# Mutations in a minibinder against a Bacteroidota response regulatory domain

Exposed aromatic and aliphatic side chains share this site with acidic and basic ones, so a binder must cover an oily surface without stranding the charges around it. The target is a response regulatory domain-containing protein from Bacteroidota, and the binder is a helical chain of 65 residues. All structures and binding effects described here are computed, not measured.

Target sequence: MTKLFKFFLAICLIKKKIEMNIINNKLDKIDKTILIVDDNPDYLKEMEEVVGSFGFKTIIANGQKKAEEILEHTKPDLAIYDLVMEKDDSGFILSYRTKKKYPNLPIIMISAVTSKRGMTFSLDTKLEKQWIKADVFLPKGIRYDQLHREIEKLLKM

Starting binder: PLPEHKRLEAAYNASTDPQEKLALVKQMLRAYEEYADNGEDRFAREAFFLRSEIKQRDPAIFRLD

Predicted structure:
């Protein structure tokens, strides 16, 4: 077997490996489903379009009750919850119940700059992590490229 | 009788012992989890916001754990 033939075979194998990696990356994004929960219909539609543009499948719910119904039959790969929906703590209750059912499901809590009671929230102590089941808090004004990076980080992509 | 979160708040404000204050915050956590499980929103809301108010007012207690 000549050196030229062996070199050609090596290039073909490298090229085939690169092509398979590209296909696998596309399939991974298609296979990921993001649950988006918010009681504001305009925001919900915007988030569906934005998250869909990242290459993810989306499931939407217009509140805590609908989201709980969906979670009885469907396990998403990641969830994005608004904090204030039916009630001031609907997002926290939904996160708690979601983690009880699916302990490893990543949850992003998105909220206005301040809570309705003027409080801010953090996950900087063990005791707070016991009370707050969301993995990340983000402001509603977050840039969508930053949201995309947070989603990929939690999905380990 | 006072609701659970109001009793916990009064006990917290009367205490001068940081370890007793920490134990009261942990009781607020258990009260919130119990109400989150059972769907009683009033206690879940008040226990969670009481904990959050204490975190803003007295963050050193949260570092004792």

Each design is compared with the baseline, the best design up to that point. Mutations are always in the binder, and residues numbered above 65 are always the target's.

## 1. E46K

E46, on binder helix 3, forms a salt bridge with target R117. With lysine there, the design ranks lower and has no reliable docked structure. Reversing the charge probably turns an attraction to R117 into repulsion.

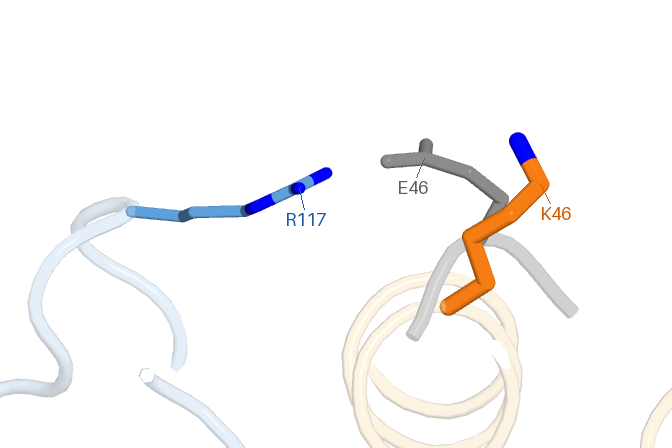
E46K overlaid on the baseline pose near R117, with the old side chain gray, the new one orange and target residues blue. Throughout, dashed lines are the polar contacts of just the one model drawn; some don't hold up in repeat predictions, and the text doesn't count them.

## 2. G39T and E53D

Loop residue G39 grazes target R97, and E53 on helix 3 grazes M119. The predicted effect is negative, and the binder's placement becomes uncertain. Such faint contacts explain little, although threonine may restrict the loop and aspartate generally suits helices less than glutamate.

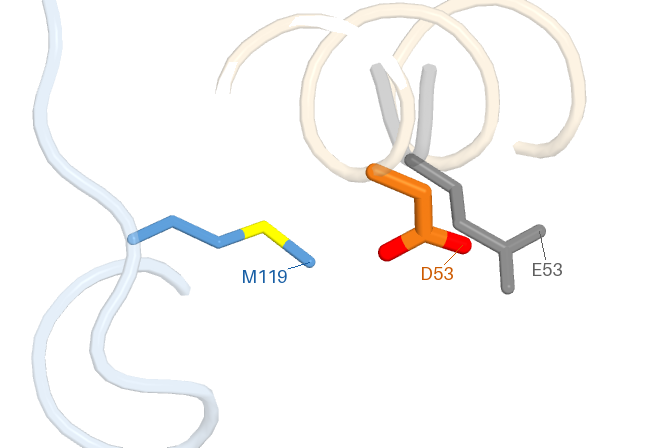
E53D beside target M119.

## 3. D41S and D65Q

D41 on helix 3 lies at the edge of target K87 and D89, while the terminal D65 brushes K126, L127 and Q130. The design ranks much higher and becomes the baseline.

S41 only skims D88 and I93, and Q65 has no lasting contact. Elsewhere, binder Y32 shifts from I93 to F92, hydrogen bonding to its backbone, and binder A44 settles against I93. Removing negative charge may favor this arrangement, but neither mutation can be credited alone.

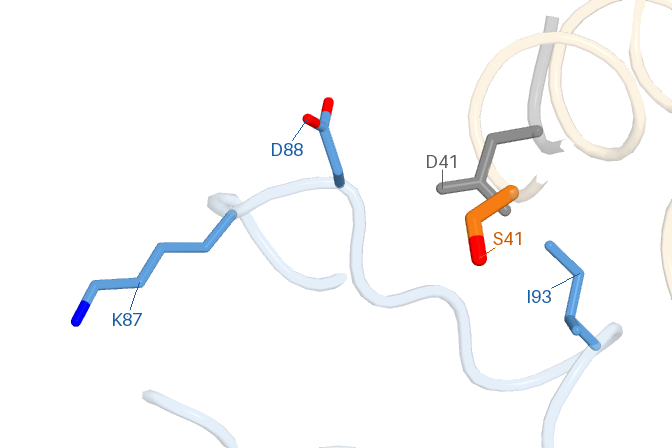
D41S with target K87, D88 and I93.

## 4. K26H and R51Q

K26 on helix 2 lightly contacts target L127, and R51 on helix 3 rests against W131. The pair is computed to be favorable, and both mutations are carried forward.

Q51 keeps the W131 contact, H26 skims L127 and Q130, and binder V25 gains packing against L127. Binder R45 trades its salt bridge with D88 for a hydrogen bond to the M85 backbone. Shorter, largely neutral side chains may suit this nonpolar patch, though their contributions are not separated.

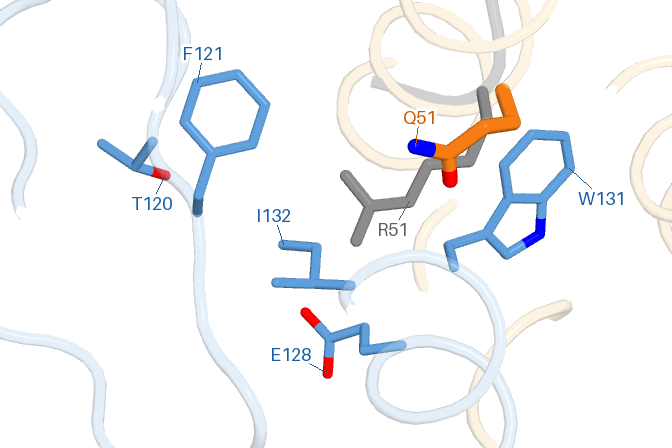
R51Q among target T120, F121, E128, W131 and I132.

## 5. Y32W

Y32 on helix 2 lies against target F92 and W131 and hydrogen bonds to the F92 backbone. Tryptophan ranks lower. It keeps both ring contacts and reaches Y96, but the hydrogen bond disappears and binder R45 loses contacts with M85 and K87. The larger ring probably shifts the fit.

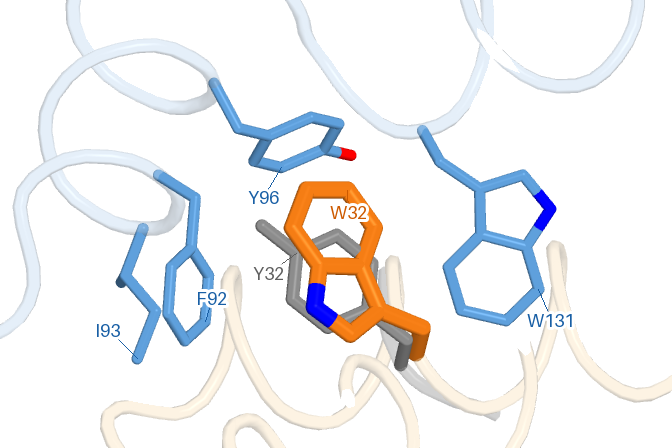
Y32W with target F92, I93, Y96 and W131.

## 6. A47W

A47 on helix 3 makes only marginal contact with target W131. The predicted effect of tryptophan is strongly negative. W47 meets F92, I93 and W131, but binder Y32 loses its hold on F92 and binder M28 leaves W131. The added ring seems to compete for surface that helix 2 already covers.

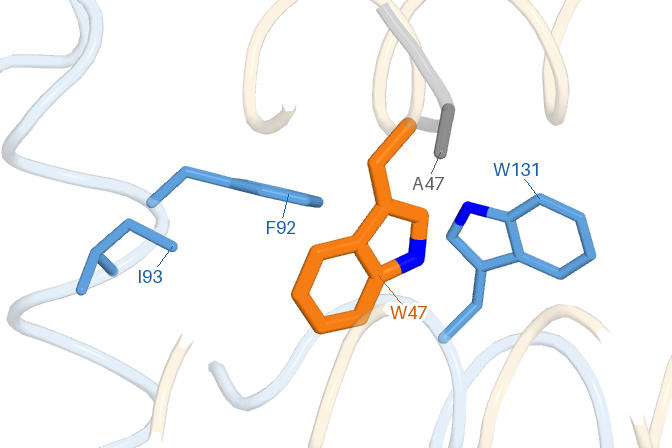
A47W with target F92, I93 and W131.

## 7. Q51R and F62L

Q51 rests on target W131, and F62 on helix 4 covers L127. This design ranks far lower, with no dependable binding geometry. Restoring the charge at 51, shrinking the cover over L127, or both could be responsible.

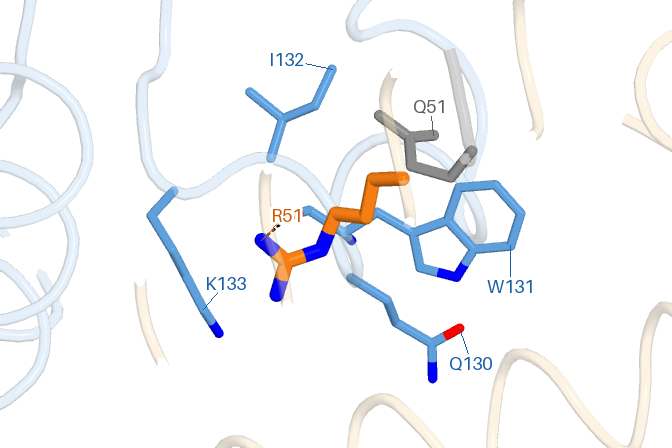
Q51R near target Q130, W131, I132 and K133.

## 8. A36D and Q51K

A36 on helix 2 sits against target Y96 and makes a backbone hydrogen bond to R97, while Q51 contacts W131. The combination is computed to be highly unfavorable, and no convincing complex emerges. Each mutation puts a charge beside an aromatic ring, where shedding water may be costly.

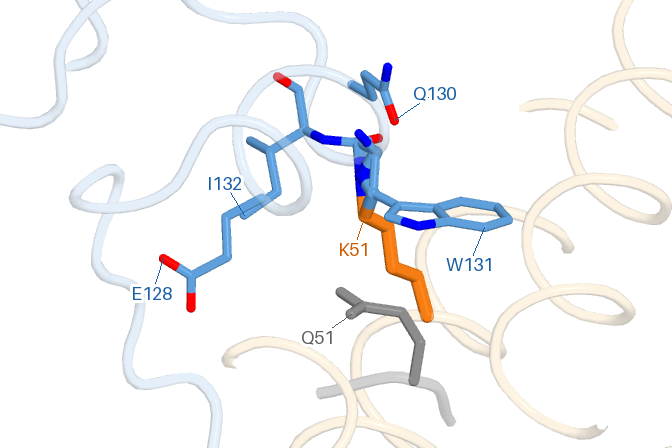
Q51K near target E128, Q130, W131 and I132.

## 9. A36R and R45I

A36 adjoins target Y96 and R97. R45 on helix 3 hydrogen bonds to S90 and to the backbone of M85, K87 and D89. The design ranks much lower, and its docking is unresolved. Isoleucine cannot supply those side-chain bonds, and arginine at 36 would bring bulk and like charge toward R97 and K100.

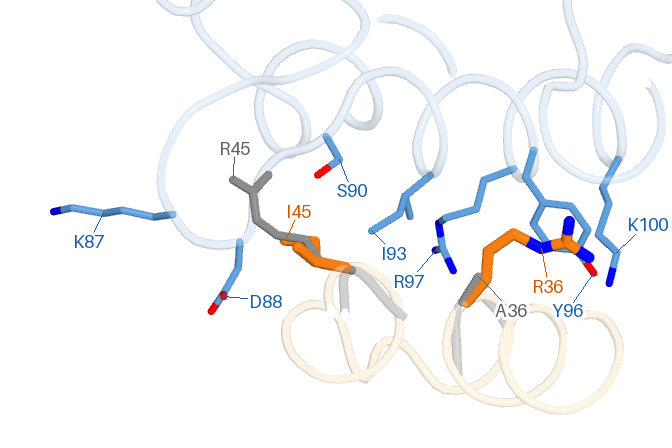
R45I and A36R overlaid on the baseline pose near target K87, D88, S90, I93, Y96, R97 and K100.

## 10. L29Y and F48I

L29 on helix 2 contacts target Q130 and W131, and F48 on helix 3 nestles among F92, F121, W131 and I132. Together the mutations have a large negative predicted effect.

Y29 adds a hydrogen bond to the Q130 backbone, but I48 does not reach I132 and binder Y32 loses its packing against F92. Poorer filling of the aromatic cluster is a plausible cause, though the tyrosine may also contribute.

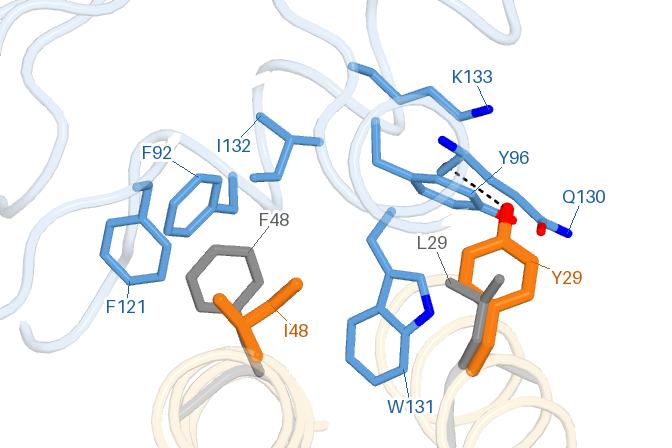
F48I and L29Y with target F92, Y96, F121, Q130, W131, I132 and K133.

## 11. H26R and L29K

H26 brushes target L127 and Q130, and L29 lies against Q130 and W131. The pair ranks far lower and leaves the binding mode undefined. Added positive charge probably suits this largely nonpolar surface poorly, particularly where it replaces leucine.

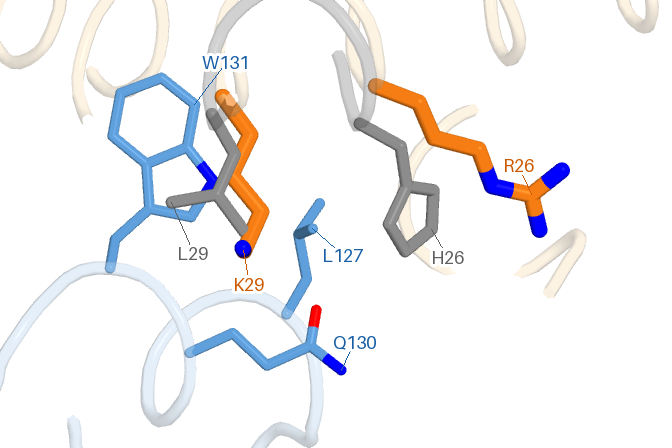
L29K and H26R near target L127, Q130 and W131.

## 12. S41D

S41 contacts target D88. Returning it to the starting aspartate is computed to be favorable, and this design becomes the baseline.

D41 now forms a salt bridge with R97, hydrogen bonds to target Q64 and lies against I93, which likely explains the gain. Binder R45 moves toward S90 and the D88 backbone. The result hints that D65Q drove the gain in design 3, although the background has since changed.

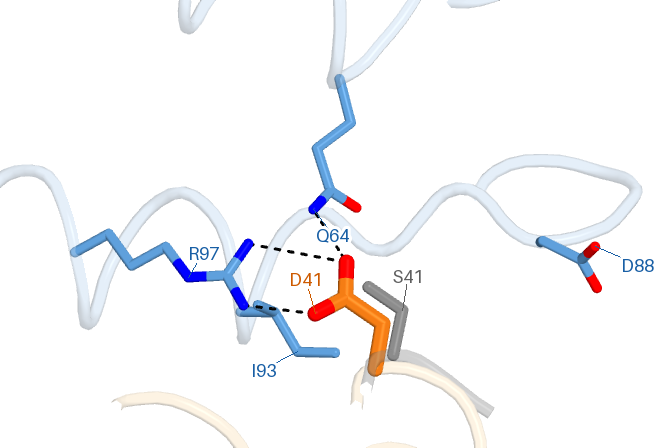
S41D with target Q64, D88, I93 and R97.

## 13. V25A and F48H

V25 on helix 2 contacts target L127, and F48 sits among F92, F121, W131 and I132. The predicted effect is strongly negative, with no trustworthy placement of the binder. Both mutations reduce nonpolar surface, and histidine would also carry polar atoms into an oily pocket.

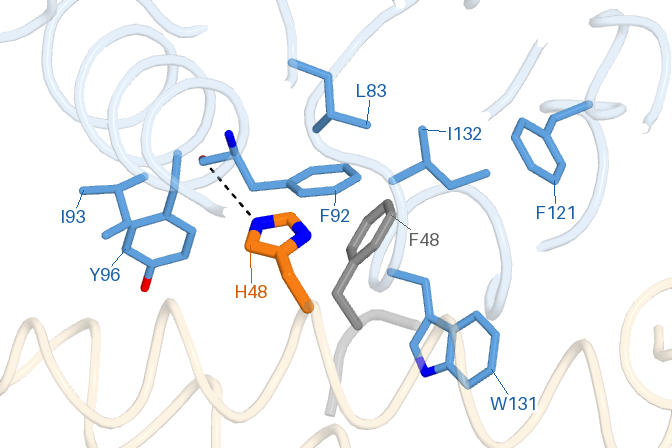
F48H among target L83, F92, I93, Y96, F121, W131 and I132.

## 14. L29R and D41N

L29 lies against target Q130 and W131, while D41 engages target Q64, I93 and R97. The design ranks much lower. R29 keeps the leucine's partners but brings a charge to them. N41 contacts D88 and I93 and loses the bonds to Q64 and R97. Either change could account for the drop.

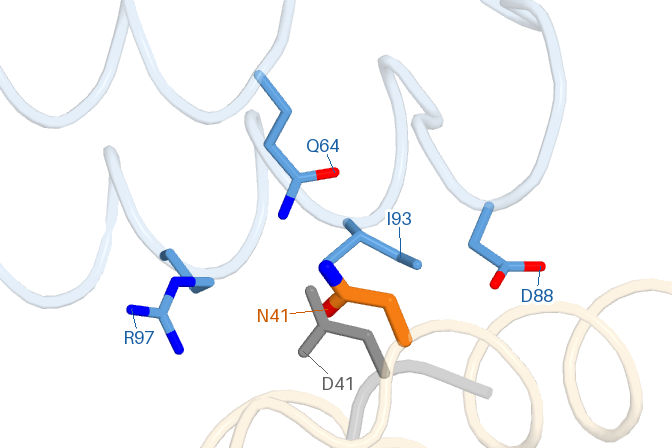
D41N with target Q64, D88, I93 and R97.

## 15. D41T

D41 pairs with target R97, hydrogen bonds to target Q64 and contacts I93. Threonine is computed to be unfavorable. It merely grazes Q64, D88 and I93, and like serine it forms no salt bridge, which suggests that the carboxylate matters in this pose.

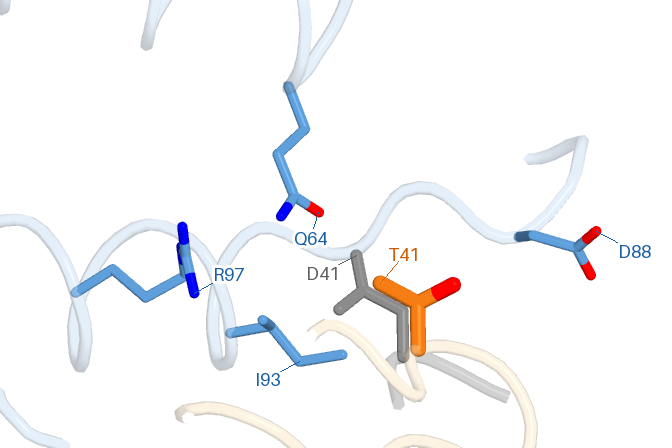
D41T with target Q64, D88, I93 and R97.

## 16. Y32F and Q56L

Y32 contacts target F92 and W131 and bonds to the F92 backbone. Q56 on helix 3 hydrogen bonds to the G118 backbone. The predicted effect is about neutral, so the baseline stays.

Both hydrogen bonds vanish, but F32 extends its packing to I93 and Y96, and L56 rests on G118. The extra nonpolar contact may offset the loss.

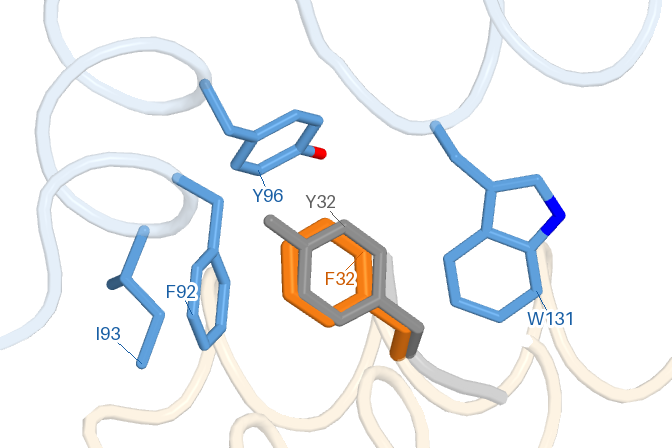
Y32F with target F92, I93, Y96 and W131.

## 17. A44M

A44 on helix 3 sits against target I93. Methionine ranks far lower. It reaches Y96 as well, but hydrogen bonds are lost from binder Y32 to F92, binder A36 to R97 and binder D37 to Y96. The longer side chain apparently pushes helix 2 out of position.

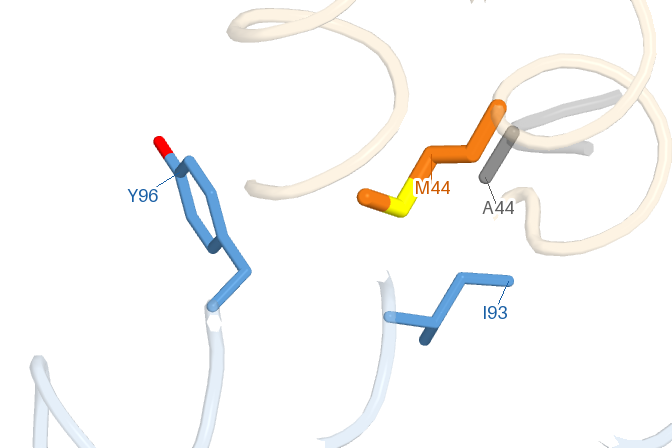
A44M beside target I93 and Y96.

## 18. R63I

R63 on helix 4 has only a glancing contact with target T125. Isoleucine has a negative predicted effect and finds no stable partner. The contacts do not explain this, although a longer-range attraction to target D124 may be lost.

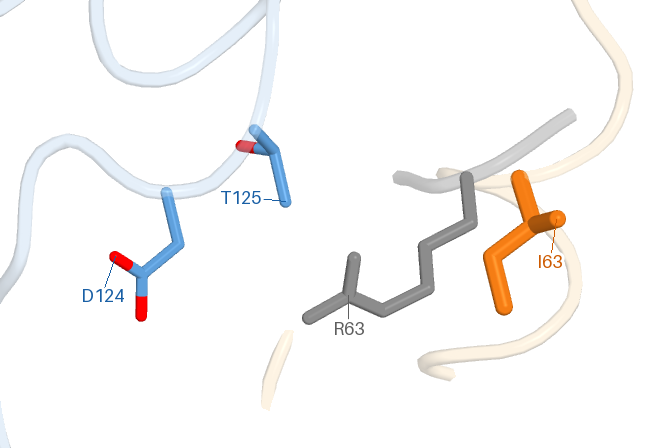
R63I near target D124 and T125.

## 19. M28Y and D41L

M28 on helix 2 lies against target W131, and D41 engages target Q64, I93 and R97. The pair is computed to be very unfavorable and yields no credible docked arrangement. Leucine cannot make the aspartate's polar bonds, and a rigid tyrosine may crowd W131.

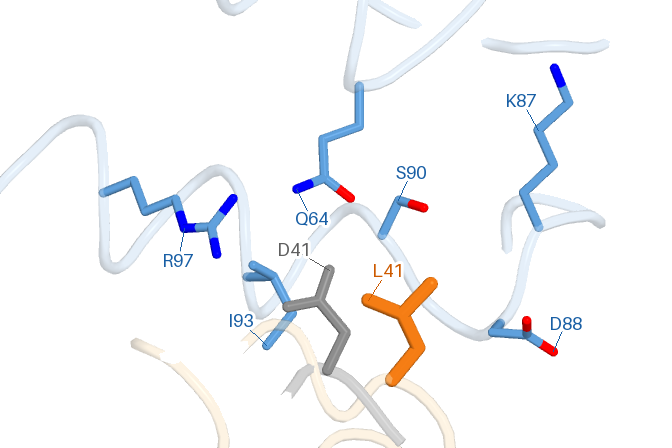
D41L with target Q64, K87, D88, S90, I93 and R97.

## What the predictions favor at this site

Design 12 is the best overall. It carries K26H, R51Q and D65Q, ranks far higher than the start, and has a confidently predicted interface.

Final binder: PLPEHKRLEAAYNASTDPQEKLALVHQMLRAYEEYADNGEDRFAREAFFLQSEIKQRDPAIFRLQ

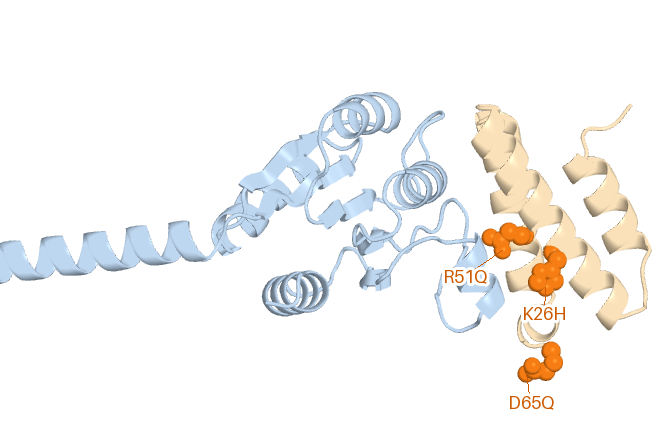
The final complex, with the target pale blue, the binder pale orange and side chains that differ from the start as orange spheres.

The predictions favor a closely fitted nonpolar center. Binder F48 fills the cluster of target F92, F121, W131 and I132, with F49 alongside and a tyrosine, or possibly phenylalanine, at 32. Binder M28, L29 and neutral Q51 surround W131, while V25 and F62 cover L127. Much of this evidence comes from paired mutations, so individual preferences remain tentative.

At the rim, the favored charges complement the target's: binder D41 with R97, D37 with K100, R45 with D88 and K55 with E128. The models also prefer keeping binder E46 and R63, and glutamine at the terminus.

Small residues appear best at binder positions 44 and 47, and probably 36. The predictions argue against added bulk there or at 32, positive charge at 29 or 51, and loss of the carboxylate at 41. A larger side chain can add contacts of its own and still weaken predicted binding by displacing its neighbors.